# Reading an antibody interface on a bacterial Aha1-like protein

The target was a bacterial Activator of Hsp90 ATPase homologue 1/2-like C-terminal domain-containing protein. Its binding site combined helices, bearing both hydrophobic and polar side chains, with loops and a strand that presented acidic groups.

Target sequence: MKQHFDIFIRAPRQRVWATMLEAPTYEQWTSAFCEGSRFEGSWDPGARIRFLDPAGHGMVSEIAEHRPAEFVSIRHLGFIENGKEDTTSEAVRAWAPCYENYTFTEEAGGTRVNVVIDSFTGYEAMMADTWPRALASLKSLCERTN

Starting antibody Fv: VH: QVQLQESGPGLVKPSETLSLTCTVSGFPVGTANGHWVRQAPGKGLEWLGVILPTEVTIYNTPFTSRLTISVDTSKNQFSLKLSSVTAADTAVYYCARSIKGALAHWGQGTLVTVSS VL: EIVLTQSPDFQSVTPKEKVTITCRASQSVFFKLHWYQQKPDQSPKLLIKHAKTLDSGIPSRFSGSGSGTDFTLTINSLEAEDAATYYCQQSYFGMFTFGQGTKLEIK

Predicted starting complex, target first:
């Protein structure tokens, strides 16, 4: 099922988009999901990218579409356990592929970030609880003066 | 050498606000996830909440309306405020720091009694 | 909310015995499950992180296993100093919870 989240951030689109995707700040705003979360790979269209926790578990994905500072679409393909990708098991086929899409829109005084995700069955409440906190962290990073 | 130390009043009246401070040394408080955990006499551990390096907070569901966790980076401290306390809030309160989701460092704990 | 249920609540044990404590999660927490020891009037002490990794300085008689929903803490040759209460804790999705605890006493 699809879930929608949004937040208004008082910063230009380029700053919001860069803060979201750059490795140091990516790790910070996604810590609301998992302390120490990170990625390995590229955000280029068609590229393979891995989203990992500190133990090397996570998701293997591809970048379905990327228009800088406008739109990012992540197509999640499977799980990673102990560095080993699983894109074919019955457990993975129950949910994969699924999308995580970001839209960055200019509004007066800043940027509106819209997130649309395909949620796993049974995880909708957890996502609804956690995504607003993650986006609040992104907002804090973007609006923080150095 | 990482250390955490709780401080604050040991006695709080019903309906008032319980207020504690965790003083941290050995790491900058703004780089860490700072937690509060409590334990009522004779009972188990109860996680209250965390403040992230982004200053975003996550609170355990029963406490969302009464709990405030904040950080003061200039003093290397993070703090707990729990409003509208009752006798049920009598507990030893611990501050703690997580590393990759494990609560690796704990304060000594401070008993807070809620009584008239 | 993810509920952690430990078993047993209490166990009376003999030194040198192998002791097993279980923790069951109400939904998968993958490997994000940690174990703590708490002696009377002391702060909890981290024993095992991420299901099976011993924290620095923890004796090798302690071990952890499991993933997903079913986890086990084992003490392979109990020593008298291991009499304590043991807690599991999960860190999945930023909302932590503790199990209710398992108290070990020496016979």
């Amino acid at each position: 099922m699809k879930q929608h989240f949004d937040i208004f951030i008082r910063a230009p689109r380029q700053r919001v988009w860069a803060t979201m995707l750059e490795a140091p700040t990516y790790e910070q705003w996604t810590s609301a999901f998992c302390e120490g979360s990170r990625f390995e790979g590229s955000w280029d269209p068609g590229a393979r990218i891995r989203f990992l926790d500190p133990a090397g578990h996570g998701m293997v994905s591809e970048i379905a579409e990327h228009r800088p500072a406008e739109f990012v679409s992540i197509r999640h393909l499977g799980f990673i356990e102990n560095g080993k990708e699983d894109t074919t098991s019955e457990a993975v086929r129950a949910w994969a592929p699924c999308y995580e899409n970001y839209t960055f829109t200019e509004e007066a005084g800043g940027t509106r970030v819209n997130v649309v995700i395909d949620s796993f069955t049974g995880y909708e409440a957890m996502m609804a609880d956690t995504w607003p906190r993650a986006l609040a962290s992104l907002k804090s990073l973007c609006e923080r003066t150095n | 050498q990482v250390q955490l130390q709780e401080s604050g009043p040991g006695l709080v009246k019903p309906s008032e606000t319980l207020s504690l401070t965790c003083t941290v040394s050995g790491f900058p408080v703004g780089t860490a996830n700072g937690h509060w955990v409590r334990q009522a006499p004779g009972k188990g551990l109860e996680w209250l909440g965390v403040i992230l390096p982004t200053e975003v907070t996550i609170y355990n569901t029963p406490f969302t309306s009464r709990l405030t966790i904040s950080v003061d980076t200039s003093k290397n401290q993070f703090s707990l405020k729990l409003s509208s306390v009752t006798a049920a809030d009598t507990a030893v309160y611990y501050c703690a720091r997580s590393i990759k989701g494990a609560l690796a460092h704990w304060g000594q704990g401070t008993l807070v009694t809620v009584s008239s | 909310e993810i509920v952690l249920t430990q078993s047993p609540d209490f166990q009376s044990v003999t030194p040198k015995e192998k002791v097993t404590i279980t923790c069951r999660a109400s939904q998968s927490v993958f490997f994000k499950l940690h174990w703590y020891q708490q002696k009377p009037d002391q702060s909890p002490k981290l024993l095992i992180k991420h299901a099976k990794t011993l924290d620095s300085g923890i004796p090798s008689r302690f071990s952890g296993s499991g993933s997903g929903t079913d986890f086990t803490l084992t003490i392979n040759s109990l020593e008298a100093e291991d009499a304590a209460t043991y807690y599991c804790q999960q860190s999945y999705f930023g909302m932590f919870t503790f199990g209710q605890g398992t108290k070990l006493e020496i016979k």

All structures and binding effects here were predicted by computation, and none was measured. Antibody residues carry H: for the heavy chain or L: for the light chain, while target residues have no prefix. Numbering runs sequentially along each chain.

## CDR-H2 and the target's helices

The first mutant carried H:P53->V. The proline's backbone had formed a hydrogen bond with R144. This replacement was predicted to stabilize the complex greatly, and the mutant became the current lead. Valine kept the bond and added packing against Q28, although H:N33 lost its packing on E35. The new contact, or release from proline's rigid ring, may explain the gain.

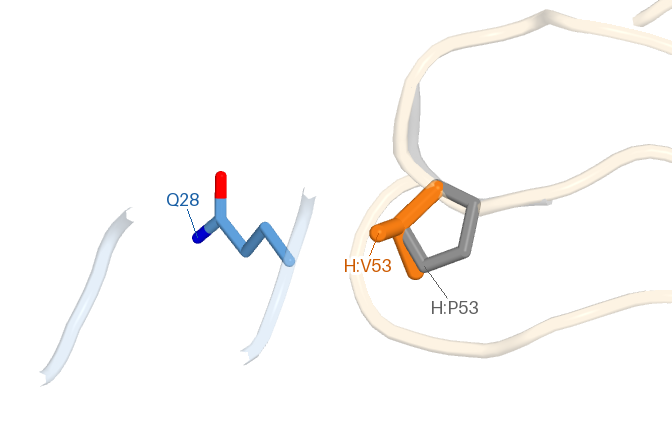
H:P53->V beside Q28, with the old side chain in gray, the new one in orange and target residues in blue. Here and below, any dashes link polar atoms that lie close in one sampled model; a bond that most other predictions lack is treated as absent in the text.

## CDR-L3 and the surface around F33

L:F93->S replaced a ring that lay against M126, M127 and T130, at a position bonded backbone to backbone with F33. The mutant scored far below the current lead. No reliable binding arrangement emerged, but a small polar serine was probably a poor cover for this largely hydrophobic patch.

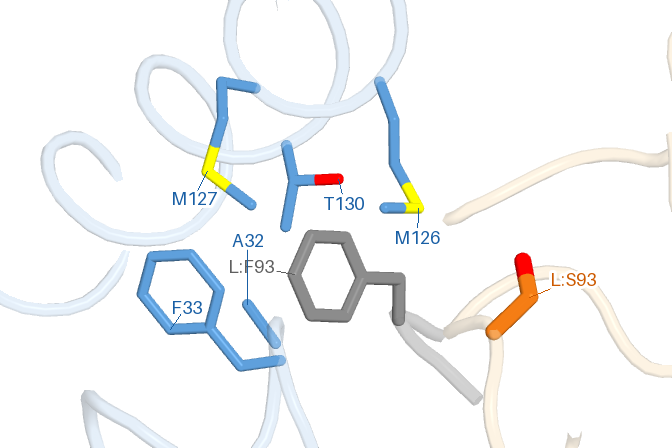
L:F93->S with F33, M126, M127 and T130.

The same phenylalanine changed in L:F93->M, paired with L:M95->R, where methionine had only grazed R133. Predicted binding was stronger, and both replacements were kept. L:M93 preserved the backbone bond and packed against F33, M126, M127 and T130, as suits a flexible hydrophobic chain. L:R95 formed a salt bridge with D129, though near the like-charged R133. Either replacement could have outweighed the loss of L:G94's backbone bond to F33 and L:K32's packing on D53.

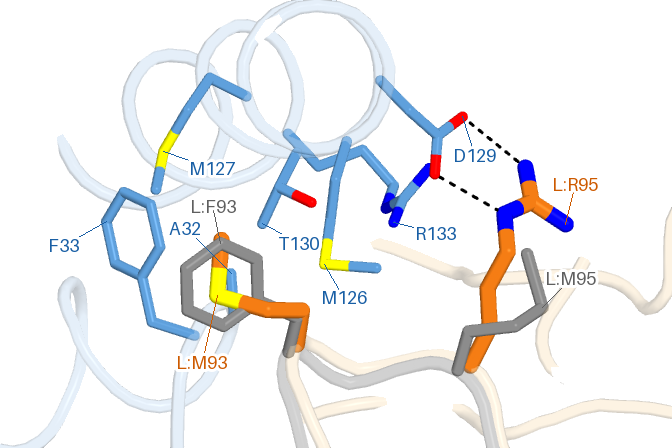
L:F93->M and L:M95->R with F33, M126, M127, D129, T130 and R133.

Next came L:S91->N, at a serine in marginal contact with F33. It was predicted to be beneficial and joined the current lead. Asparagine only brushed F33 and C34, but the backbone bond between L:G94 and F33 returned, suggesting an indirect effect on the loop's shape.

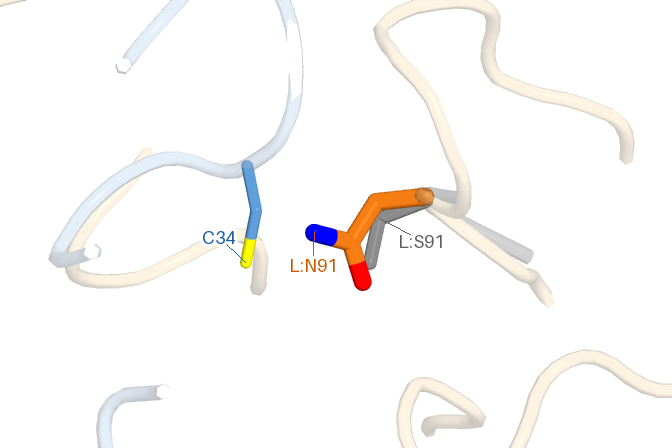
L:S91->N near C34.

## CDR-L1 and contacts across the site

One mutant combined H:V53->T, L:F31->S and L:R95->L. The old side chains had touched Q28, the H57 and E81 pair, and D129, respectively. Predicted binding was essentially unchanged, so the current lead stayed. Threonine hydrogen-bonded to Q28 and serine to H57, while leucine gave up the salt bridge. Gains and losses may have cancelled, but the bridge appeared dispensable in this combination.

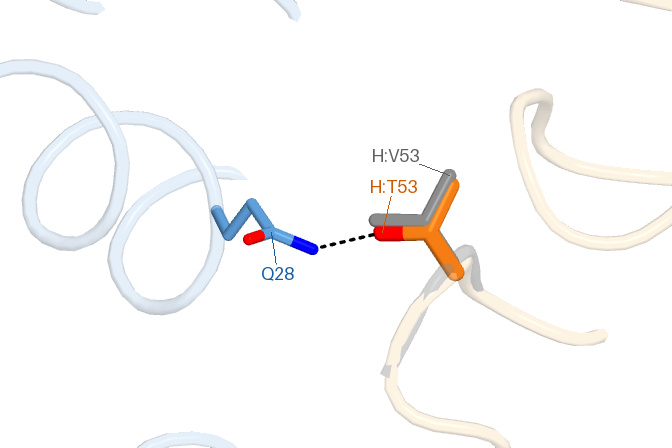
H:V53->T beside Q28.

H:I99->N and L:F30->M altered residues that had merely skimmed E35 and F79, respectively. The pair was predicted to be neutral and was not kept. Asparagine still hardly reached E35, and methionine lay loosely by H57, so both positions probably contributed little direct contact.

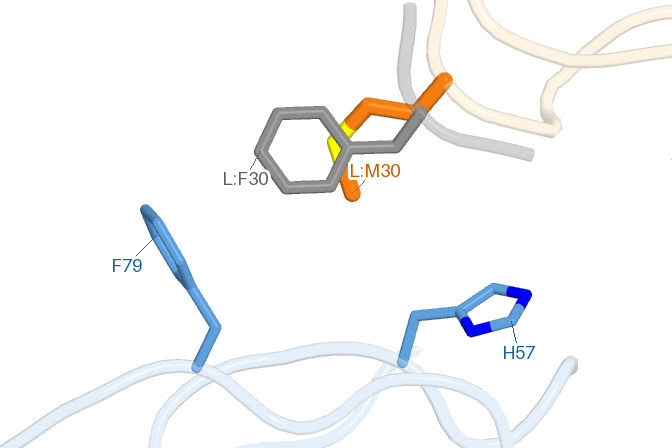
L:F30->M with H57 and F79.

## CDR-H2 at A32 and S137

H:L52->Y exchanged a leucine that rested on A32. Predicted binding was much weaker. Tyrosine contacted both S31 and A32, but contacts elsewhere disappeared, including H:T54 with Q28 and L:M93's backbone bond to T130. The larger ring may have nudged the antibody out of its close fit.

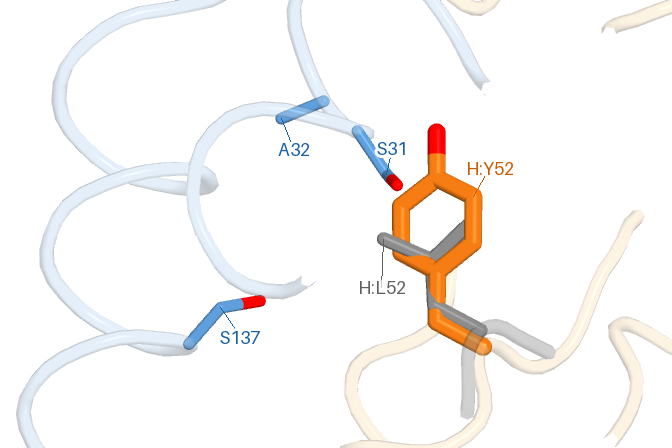
H:L52->Y with S31, A32 and S137.

In H:T54->F, the outgoing threonine had packed against Q28, S137 and L141, hydrogen-bonded to S137 and made a backbone bond to S140. The replacement was predicted to be strongly deleterious, and the complex could not be modelled with confidence. Phenylalanine lacks a hydroxyl and was probably too bulky for this spot.

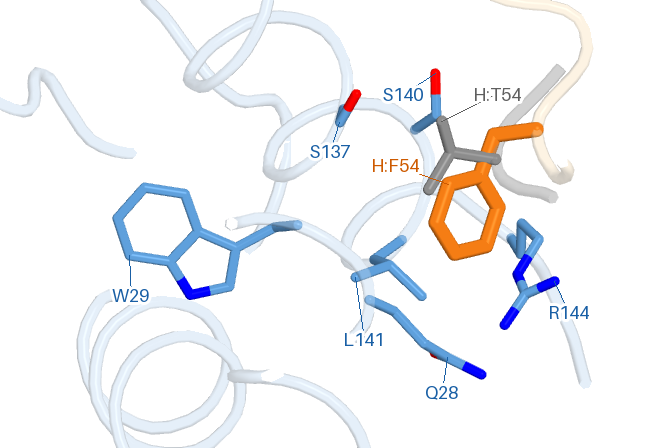
H:T54->F among Q28, W29, S137, S140, L141 and R144.

## The target's loops and the D129 edge

H:K100->R, L:F31->A and L:Y92->F were tried together. Lysine had touched P54 and made a backbone bond to E35, phenylalanine had met H57 and E81, and tyrosine had leaned on Y123 and M126. This mutant scored above the current lead and took its place. H:R100 and L:F92 retained their predecessors' contacts, while alanine only grazed A55 and H57. New packing of L:K32 on D53 and L:H50 on P54 suggested closer seating, though no single replacement could be credited.

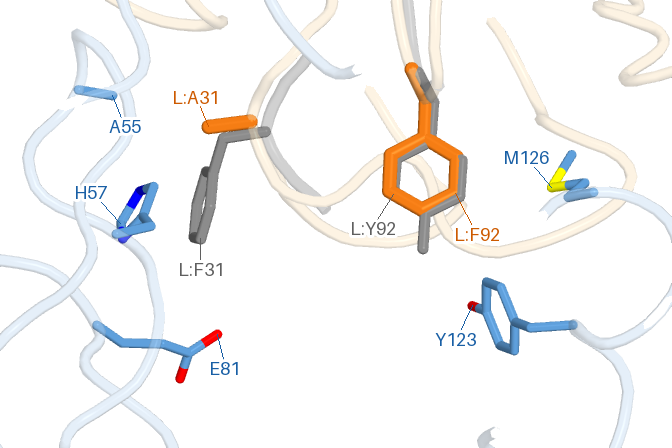
L:Y92->F and L:F31->A with A55, H57, E81, Y123 and M126.

L:A31->F put the ring back at that lightly engaged alanine, while L:R95->Q replaced the arginine paired with D129. Together they were predicted to destabilize the complex severely. Phenylalanine regained H57 and E81, and glutamine hydrogen-bonded to D129, but the recently added packing on D53 and P54 vanished. The ring may have obstructed its neighbors, with the missing salt bridge possibly adding to the cost.

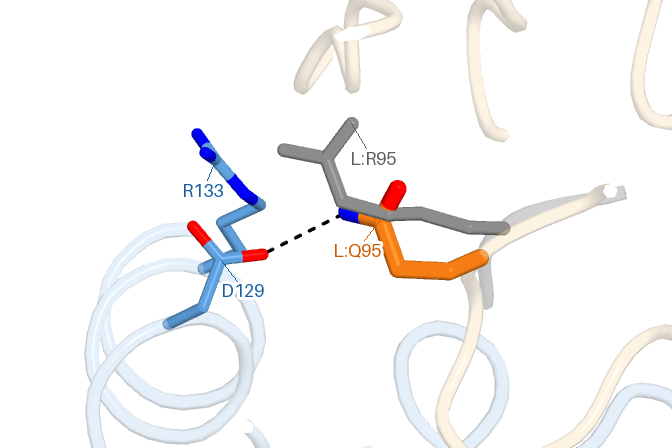
L:R95->Q with D129 and R133.

## CDR-H3 and its neighboring loops

Another mutant combined H:I58->Q, H:R100->M and L:M93->V. Isoleucine had contacted R133, arginine E35 and P54, and methionine the patch around F33 and M126. It scored far below the current lead. The antibody shifted, leaving glutamine faintly touching E35, H:M100 on P24 and L:V93 on P54, while H:G101 lost its bond to E35. Changing several anchors at once probably undermined the original orientation.

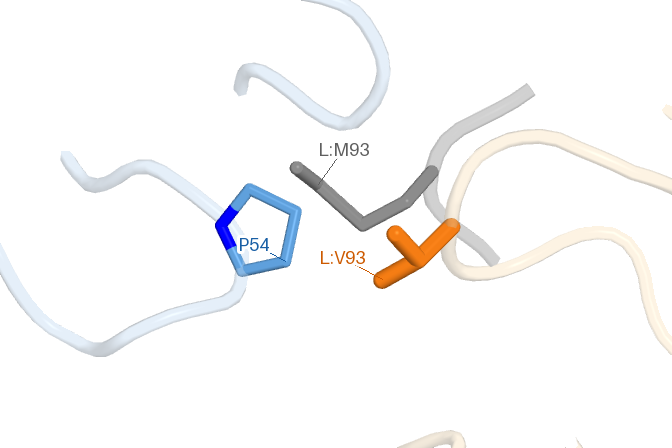
L:M93->V near P54, with the previous antibody overlaid on the new pose.

H:G101->H added a side chain where glycine's backbone had bonded to E35. Predicted binding became far weaker. That bond disappeared, as did L:K32's packing on D53, and histidine made only glancing contact with E35 and P54. Glycine's small size or backbone freedom probably let the loop approach the acidic residue, and extra light-chain contacts did not compensate.

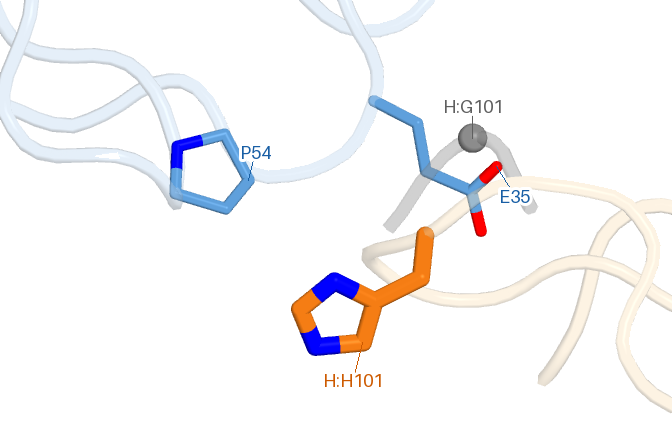
H:G101->H with E35 and P54.

## From the helical face to the acidic patch

H:T54->N and L:R95->H replaced the threonine nestled among Q28, S137 and L141 and the arginine bridging to D129. The combination was predicted to be highly deleterious. Asparagine still hydrogen-bonded to S137 but lost Q28, L141 and the backbone bond to S140, while histidine offered D129 a hydrogen bond. Threonine's compact, branched shape may have mattered beyond its polarity, although the two effects could not be separated.

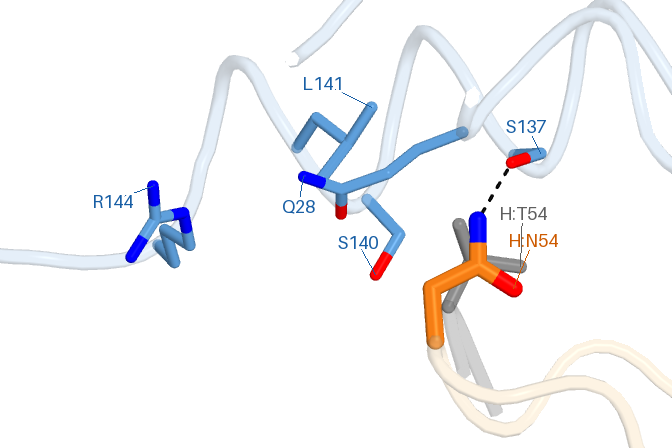
H:T54->N with Q28, S137, S140, L141 and R144.

H:G101->R, L:K32->G and L:G94->M changed two glycines, backbone-bonded to E35 and F33 respectively, and a lysine that touched C34 and formed a salt bridge with D53. The set was predicted to destabilize the complex greatly. Arginine took over the D53 bridge and methionine packed along A32, C34 and E35, but L:G32 made no lasting contact and both backbone bonds were gone. The added side-chain contacts apparently could not replace the original arrangement.

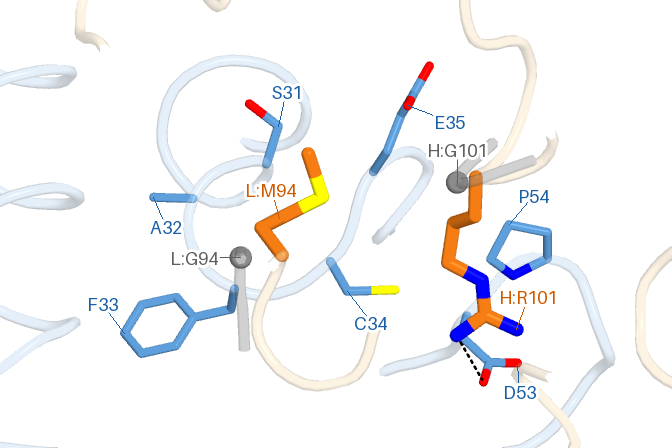
H:G101->R and L:G94->M with A32, F33, C34, E35, D53 and P54.

H:T57->D, at a threonine scarcely reaching R133, accompanied L:M93->I, at the methionine covering F33, M126, M127 and T130. Predicted binding was weaker. Aspartate formed no salt bridge with R133, and isoleucine kept only the packing on M126 and T130, losing both backbone bonds. Its shorter, branched chain probably fitted less well, though the aspartate may also have contributed.

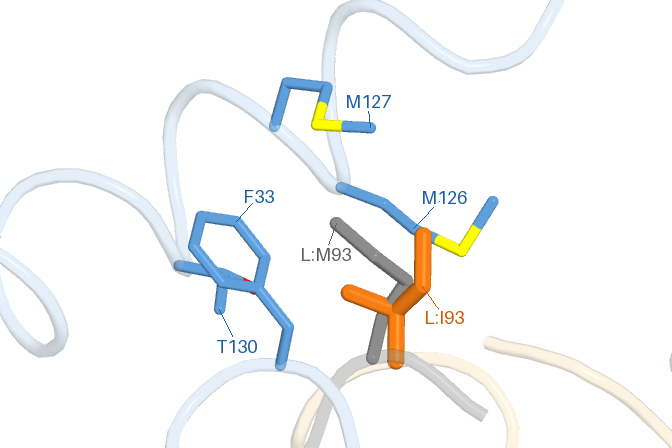
L:M93->I with F33, M126, M127 and T130.

H:V53->E, H:R100->V and L:S28->E replaced side chains that had packed on Q28, packed on P54 and brushed Y123, respectively. The mutant scored far below the current lead. H:E53 kept its backbone bond but lost Q28, the other two positions retained their contacts, and L:H50 left P54. Lost packing and a more negative charge may have played a part, but the contacts did not fully explain so large a drop.

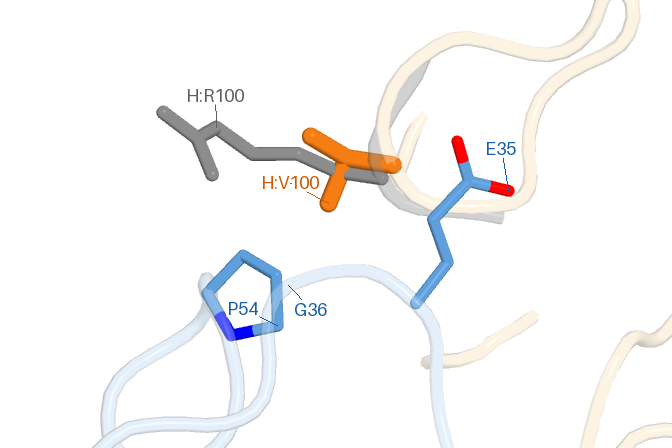
H:R100->V with E35, G36 and P54.

## The whole interface

The best design carried H:P53->V, H:K100->R, L:F31->A, L:S91->N, L:Y92->F, L:F93->M and L:M95->R. Its predicted binding was much stronger than that of the starting antibody, and its interface was modelled with confidence.

Final sequences: VH: QVQLQESGPGLVKPSETLSLTCTVSGFPVGTANGHWVRQAPGKGLEWLGVILVTEVTIYNTPFTSRLTISVDTSKNQFSLKLSSVTAADTAVYYCARSIRGALAHWGQGTLVTVSS VL: EIVLTQSPDFQSVTPKEKVTITCRASQSVFAKLHWYQQKPDQSPKLLIKHAKTLDSGIPSRFSGSGSGTDFTLTINSLEAEDAATYYCQQNFMGRFTFGQGTKLEIK

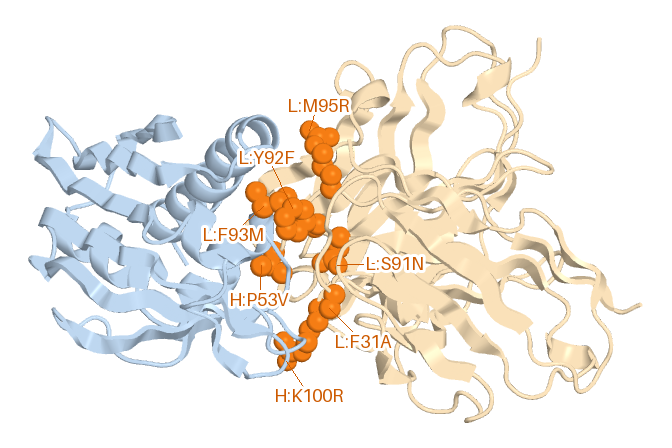
The final complex, with the target in pale blue, the antibody in pale orange and side chains differing from the start as orange spheres.

Along the helices, the predictions favored compact CDR-H2 residues: H:L52 on A32, H:V53 on Q28, and H:T54 supplying both packing and hydrogen bonds around S137. The patch around F33 and M126 suited a sizeable hydrophobic residue such as L:M93, flanked by aromatic L:F92 and supported by L:N91. Near the acidic residues, they favored H:G101 for its backbone bond to E35, H:R100 beside it, and positive L:K32 facing D53. Small L:A31 and L:G94, and L:R95 opposite D129, belonged to the preferred combination, although their individual effects were not isolated.

The predictions argued against aromatic bulk at H:52 or H:54, a large side chain at H:101, and serine at L:93, with less direct evidence against valine or isoleucine there. Overall, they favored side chains that covered the target's surface while leaving room for the backbone hydrogen bonds to F33 and E35.